A minibinder for the BRDT NET domain

The starting design was a helical minibinder of 84 residues that laid its second helix across the NET domain of human bromodomain testis-specific protein (BRDT).

Target: KSEDEDNAKPMNYDEKRQLSLNINKLPGDKLGRVVHIIQSREPSLSNSNPDEIEIDFETLKASTLRELEKYVSACLRKRPLKP

Starting binder: MSEAEREFFRRELRRPSSREERIYHILMFGLLRMLVREEIRANGGRFTDELYERLRREFRGEIRESFREMFERDLRFLMELQSQ

In silico complex, binder last:
């Protein structure tokens, strides 16, 4: 499958706020994975040292933010499901 | 993006004692910056104490104690910068 970034929906403020709160809930090893996802989806960041990378979330593509949302939701969902 | 933001961010990155703390700061500074800027834009370019306190309370209560000072410094810096 080719890269099909054009179909990603932009995130609104409430979605961005919730994503930020969910990332804040992740344990440390999952946080490292968040940085990796960003680096793999953003060419300008691919060569940066992940331990000192500057991430400007306002410039990230909508597809990158949706990939993060998907990852974080899956991480939080792996705990027992509620009703 | 601004020189002041980069200088602050890089200076604070030298404080953490663990890789997890560094990663947390990298993500949290960027996320907070995004949220602060969008809140201020949605509020007509005006900073309010209510916006500051809402973000502070919402995030601070979910943070490990060891990260709390870093969070407080980041948020304070970002809010003060946007108020000028």
């Amino acid at each position: 499958k080719s890269e099909d970034e054009d179909n990603a929906k932009p995130m609104n403020y409430d979605e961005k706020r919730q994503l930020s709160l969910n990332i804040n809930k992740l344990p440390g090893d999952k946080l490292g994975r968040v940085v990796h996802i960003i680096q793999s989806r953003e060419p300008s960041l691919s060569n940066s040292n992940p331990d000192e990378i500057e991430i400007d979330f306002e410039t990230l593509k909508a597809s990158t933010l949706r990939e993060l949302e998907k990852y974080v939701s899956a991480c939080l969902r792996k705990r027992p499901l509620k009703p | 993006m601004s020189e002041a933001e980069r200088e602050f961010f890089r200076r604070e990155l030298r404080r953490p004692s663990s890789r997890e703390e560094r990663i947390y700061h990298i993500l949290m500074f960027g996320l907070l910056r995004m949220l602060v800027r969008e809140e201020i834009r949605a509020n007509g370019g005006r900073f309010t104490d209510e916006l500051y306190e809402r973000l502070r309370r919402e995030f601070r209560g979910e943070i490990r104690e060891s990260f709390r000072e870093m969070f407080e410094r980041d948020l304070r810096f970002l809010m003060e910068l946007q108020s000028q």

In the middle of that helix, binder Ile23, Leu27 and Leu31 covered a hydrophobic patch including target Leu31, Val35 and Phe57. On either side, binder arginines paired with target Asp51, Glu54, Asp56 and Glu58. Every structure and binding outcome here was computed, not measured. Each mutant was made from the best design at that point, the parent sequence.

In the E62D/I63L mutant, predicted recognition of the target was intact. Binder Asp62 rested against target Lys25, whereas Glu62 had grazed target Asn24. Binder position 63 only brushed Asn24 with either side chain. The parent sequence stayed.

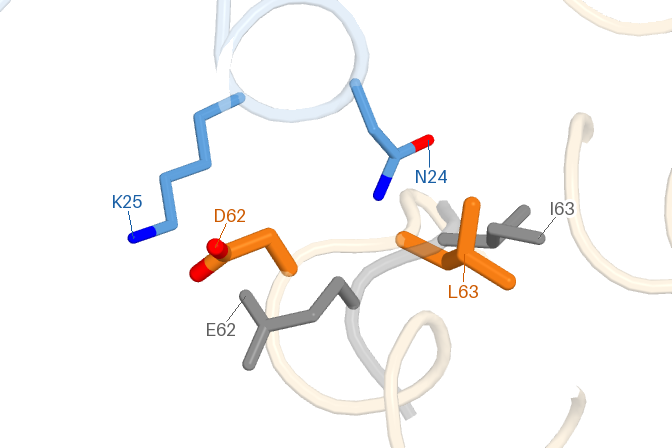
E62D and I63L near target Asn24 and Lys25, with old side chains gray, new ones orange and target residues blue. In every panel, a dashed line is a polar contact in that particular model; a bond that most other predictions lack is treated as absent in the text.

Modelled binding after E38Y, E58D and E62Q remained comparable, and none was kept. Binder Tyr38 still touched target Tyr13 but gave up a salt bridge to target Lys16. It also removed a negative charge near target Glu58, perhaps offsetting that loss. Binder Asp58 preserved the bridge to target Arg17, and Gln62 met target Lys25.

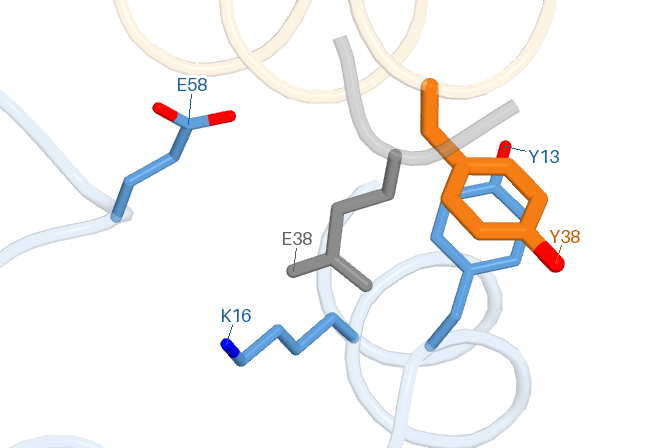
E38Y with target Tyr13, Lys16 and Glu58.

G30Y, R37K and F59W together seemed to diminish predicted affinity greatly. Binder Tyr30 pressed against target Ile55 and Phe57, which glycine had hardly touched, and the pose shifted. Binder Lys37 still paired with target Glu58, while Trp59 traded target Ser20 for Arg17. Added bulk may have displaced the helix, though no single mutation could be blamed.

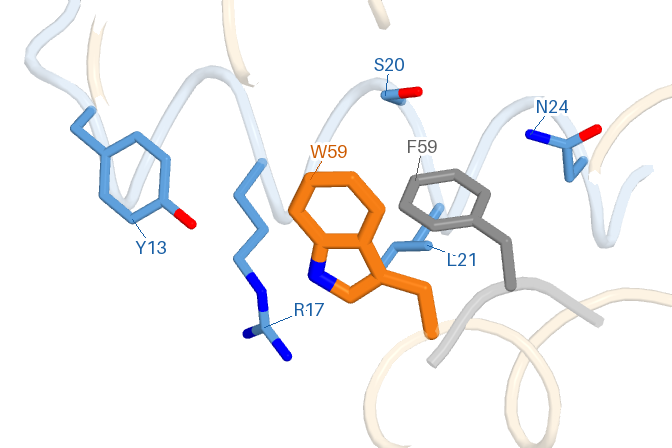
F59W among target Arg17, Ser20 and Leu21.

In the modelled complex, the F9K/R33K mutant bound more favorably than the parent sequence and replaced it. Binder Phe9 had lain against target Ile53 and Glu54, and Arg33 had paired with target Asp56, yet both lysines made only glancing contact. The contacts did not explain the gain, although lysine at position 9 may have suited the acidic target loop.

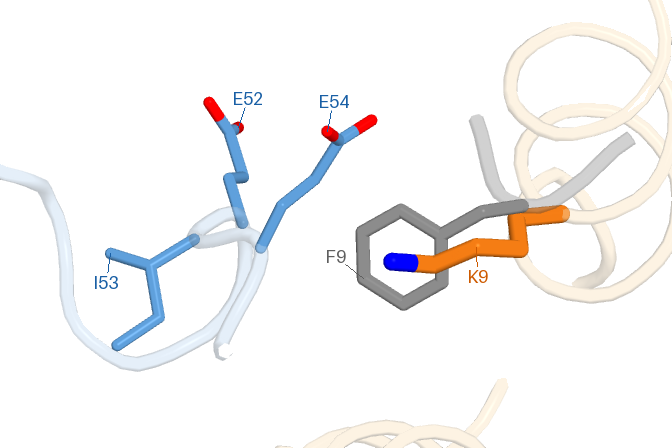
F9K beside target Glu52, Ile53 and Glu54.

With L32Y, K33R and F77L, computed recognition was about the same, so the parent sequence stood. Binder Tyr32 just reached target Arg17 and Ser20, where leucine had made no lasting contact. Neither Arg33 nor Leu77 engaged the target steadily.

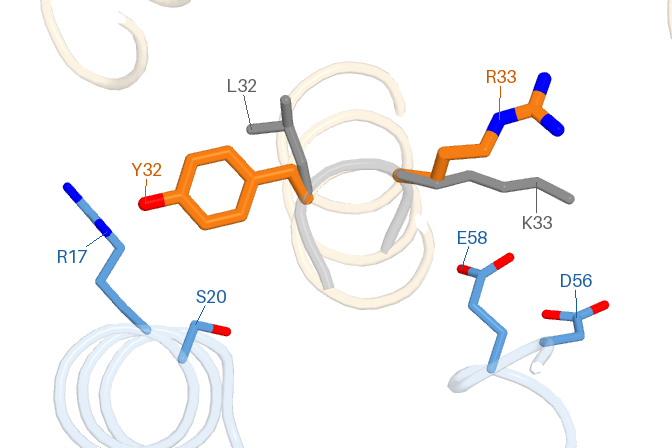
L32Y and K33R with target Arg17, Ser20, Asp56 and Glu58.

Predicted binding after E20D, K33R and E50A remained comparable. Binder Asp20 sat on target Gly28 as glutamate had, and binder position 50 stayed out of the interface. Binder Arg33 formed salt bridges with target Asp56 and Glu58, but exposed ion pairs compete with water and often add little. Nothing was carried forward.

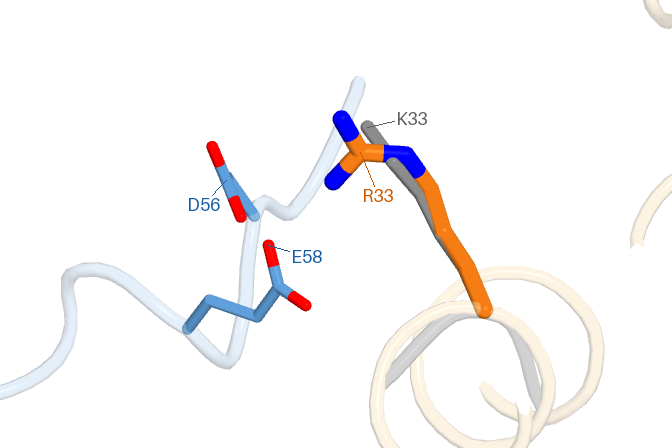
K33R beside target Asp56 and Glu58.

K9F, E20D and K33R appeared to lower computed affinity. Binder Phe9 returned to target Ile53 and Glu54, Arg33 again bridged target Asp56 and Glu58, and Asp20 only skimmed target Gly28. Since the previous mutant had tolerated the latter two mutations, losing Lys9 was the likeliest cause.

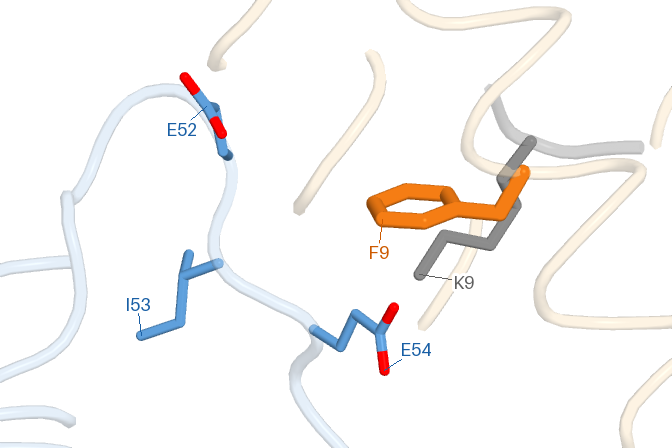
K9F beside target Glu52, Ile53 and Glu54.

The K9F/I23R/E62D mutant was modelled as binding less favorably than the parent sequence. Binder Arg23 gained a salt bridge to target Asp51, but put a charged side chain against target Leu31 and Val35, a surface probably better suited to isoleucine. Binder Asp62 lost a backbone hydrogen bond to target Asn24, and Phe9 leaned on target Glu54, so the cost could have been shared.

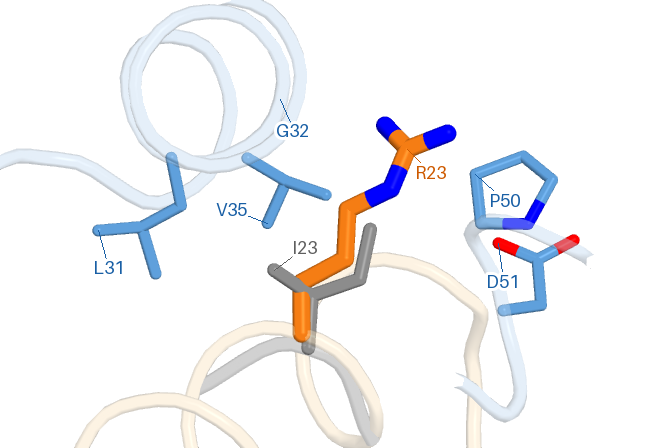
I23R among target Leu31, Gly32, Val35 and Asp51.

In the P16I mutant, predicted recognition was slightly better, and it became the parent sequence. Neither residue at this binder loop position touched the target steadily. Replacing the rigid proline may have let the binder settle differently: its Ile23 reached target Pro50, and its Glu62 took over from its Glu58 in pairing with target Arg17.

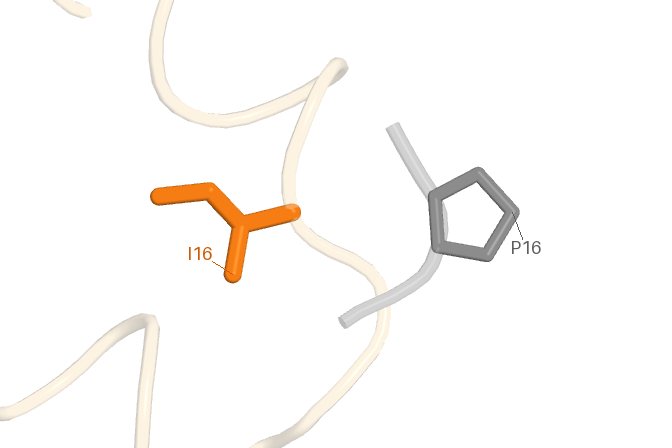
P16I, with the old binder superimposed on the new pose.

Computed binding after L32Y, I63L and F77L deteriorated. Binder Tyr32 grazed target Arg17, Ser20 and Leu21, Leu63 lost a faint touch on target Asn24, and Leu77 remained off the interface. Each mutation had been tolerated in an earlier combination, and these small contact changes offered no clear explanation.

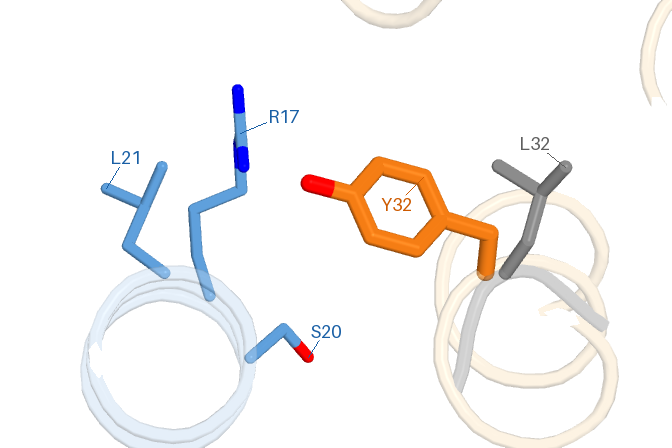
L32Y near target Arg17, Ser20 and Leu21.

G30F with I63Q was predicted to diminish affinity sharply. Binder Phe30 lay against target Phe57 and Glu58, and Gln63 gained hydrogen bonds to the backbone of target Ile23 and Asn24. However, the pose moved, and binder Ile23 left target Leu31 and Pro50. As with G30Y, this suggested that a ring did not fit where glycine had allowed a close approach.

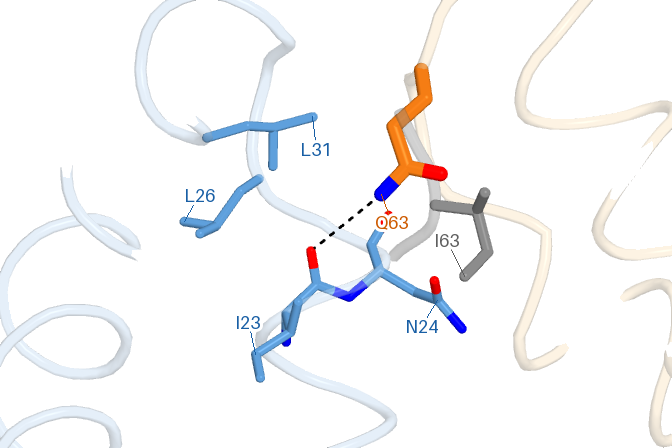
I63Q near target Ile23 and Asn24, with the old binder overlaid on the new pose.

In the predicted complex, the I23E/L55I mutant bound far less favorably than the parent sequence. Binder position 55 had no stable target contact before or after, which pointed toward Glu23. Despite a hydrogen bond to the backbone of target Gly32, its carboxylate was probably costly beside hydrophobic target Leu31 and Val35, at a site where isoleucine had also touched acidic target Asp51.

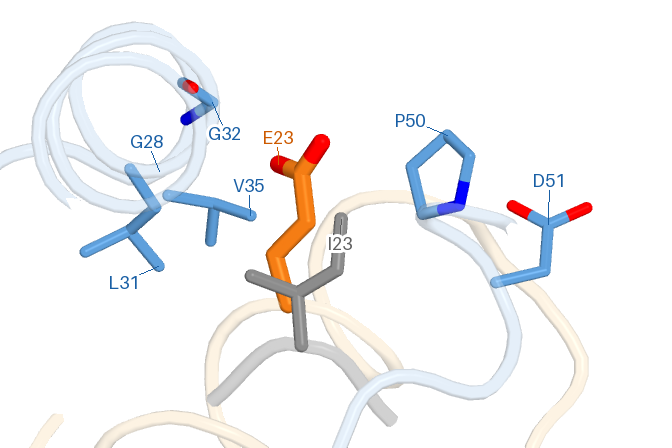
I23E among target Leu31, Gly32, Val35 and Asp51.

With K9F, E39N and R60M, modelled recognition was intact, and the parent sequence stayed. Binder Asn39 kept glutamate's hydrogen bond to target Tyr13, while binder position 60 remained uninvolved. Binder Phe9 settled on target Glu54 with no net penalty, so any preference for lysine seemed to depend on context.

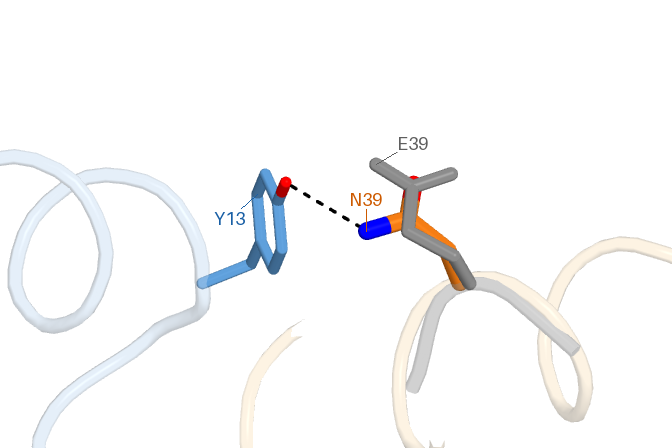
E39N beside target Tyr13.

Predicted binding after L32Y alone remained comparable, and the mutation was not kept. Binder Tyr32 merely brushed target Arg17 and Asn24, apparently too lightly to offer anything over leucine.

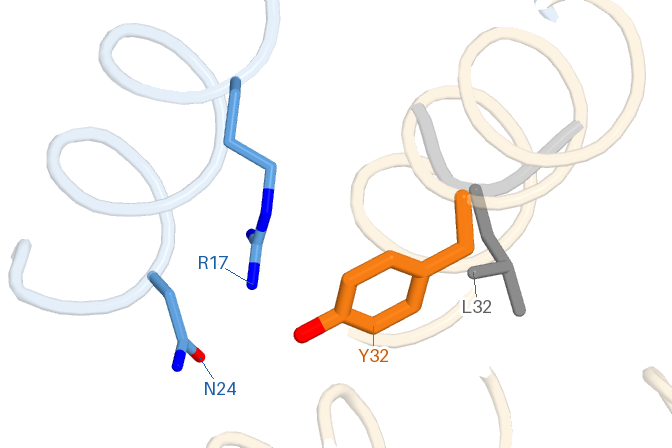
L32Y near target Arg17 and Asn24.

K33R, E39N and D74F together seemed to enhance computed affinity, and all were kept. Binder Arg33 skimmed target Asp56 and Glu58 as lysine had, Asn39 retained the hydrogen bond to target Tyr13, and Phe74 found no steady partner on the target. Elsewhere, binder Arg41 and Glu58 regained salt bridges to target Glu58 and Arg17, respectively. The benefit may have been indirect and could not be assigned to one mutation.

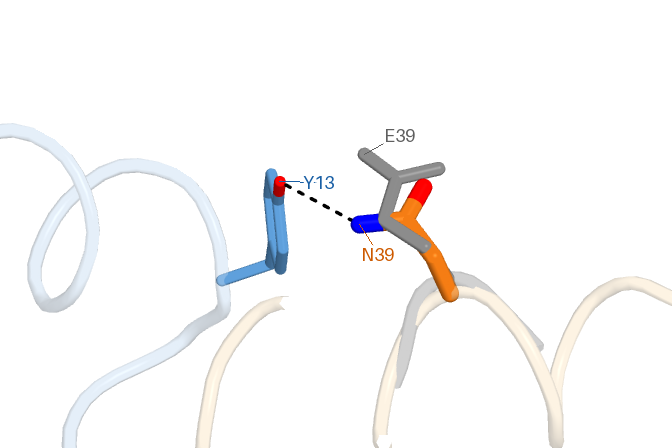
E39N next to target Tyr13.

That mutant was the best overall, with predicted binding far better than at the start. It carried F9K, P16I, E39N and D74F, with position 33 back to arginine.

Final binder: MSEAEREFKRRELRRISSREERIYHILMFGLLRMLVRENIRANGGRFTDELYERLRREFRGEIRESFREMFERFLRFLMELQSQ

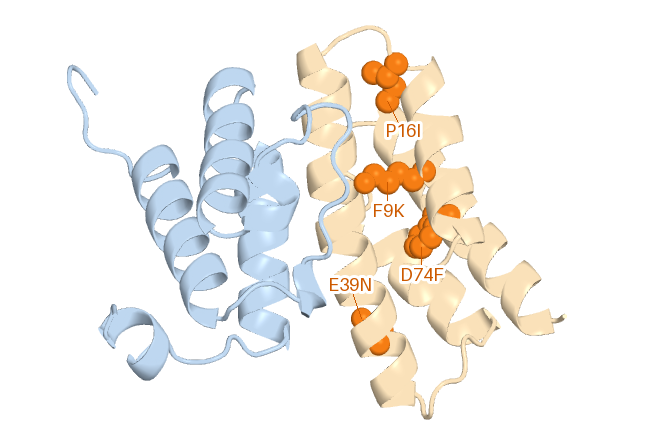
The final complex, with the target pale blue, the binder pale orange and side chains that differ from the start as orange spheres.

The predictions favored a binder helix with a hydrophobic face of Ile23, Ile26, Leu27, Leu31, Met34 and Leu35, covering the target surface around Leu31, Val35, Ile55, Phe57 and Tyr13. Around it, the best design offered positive charge to the target's acids: binder Arg6 to Glu54, Arg19 and Arg22 to Asp51, and Arg37 and Arg41 to Glu58. Binder Glu38 and Glu58 answered target Lys16 and Arg17, while binder Lys9, Tyr24 and Asn39 hydrogen-bonded to the target's Ile53 backbone, Asn24 and Tyr13, respectively.

The predictions argued against charge at binder position 23 and an aromatic ring in place of binder Gly30, although both were tested only alongside other mutations. An extra salt bridge or hydrogen bond was no guarantee of better predicted binding, especially when the hydrophobic center was disturbed.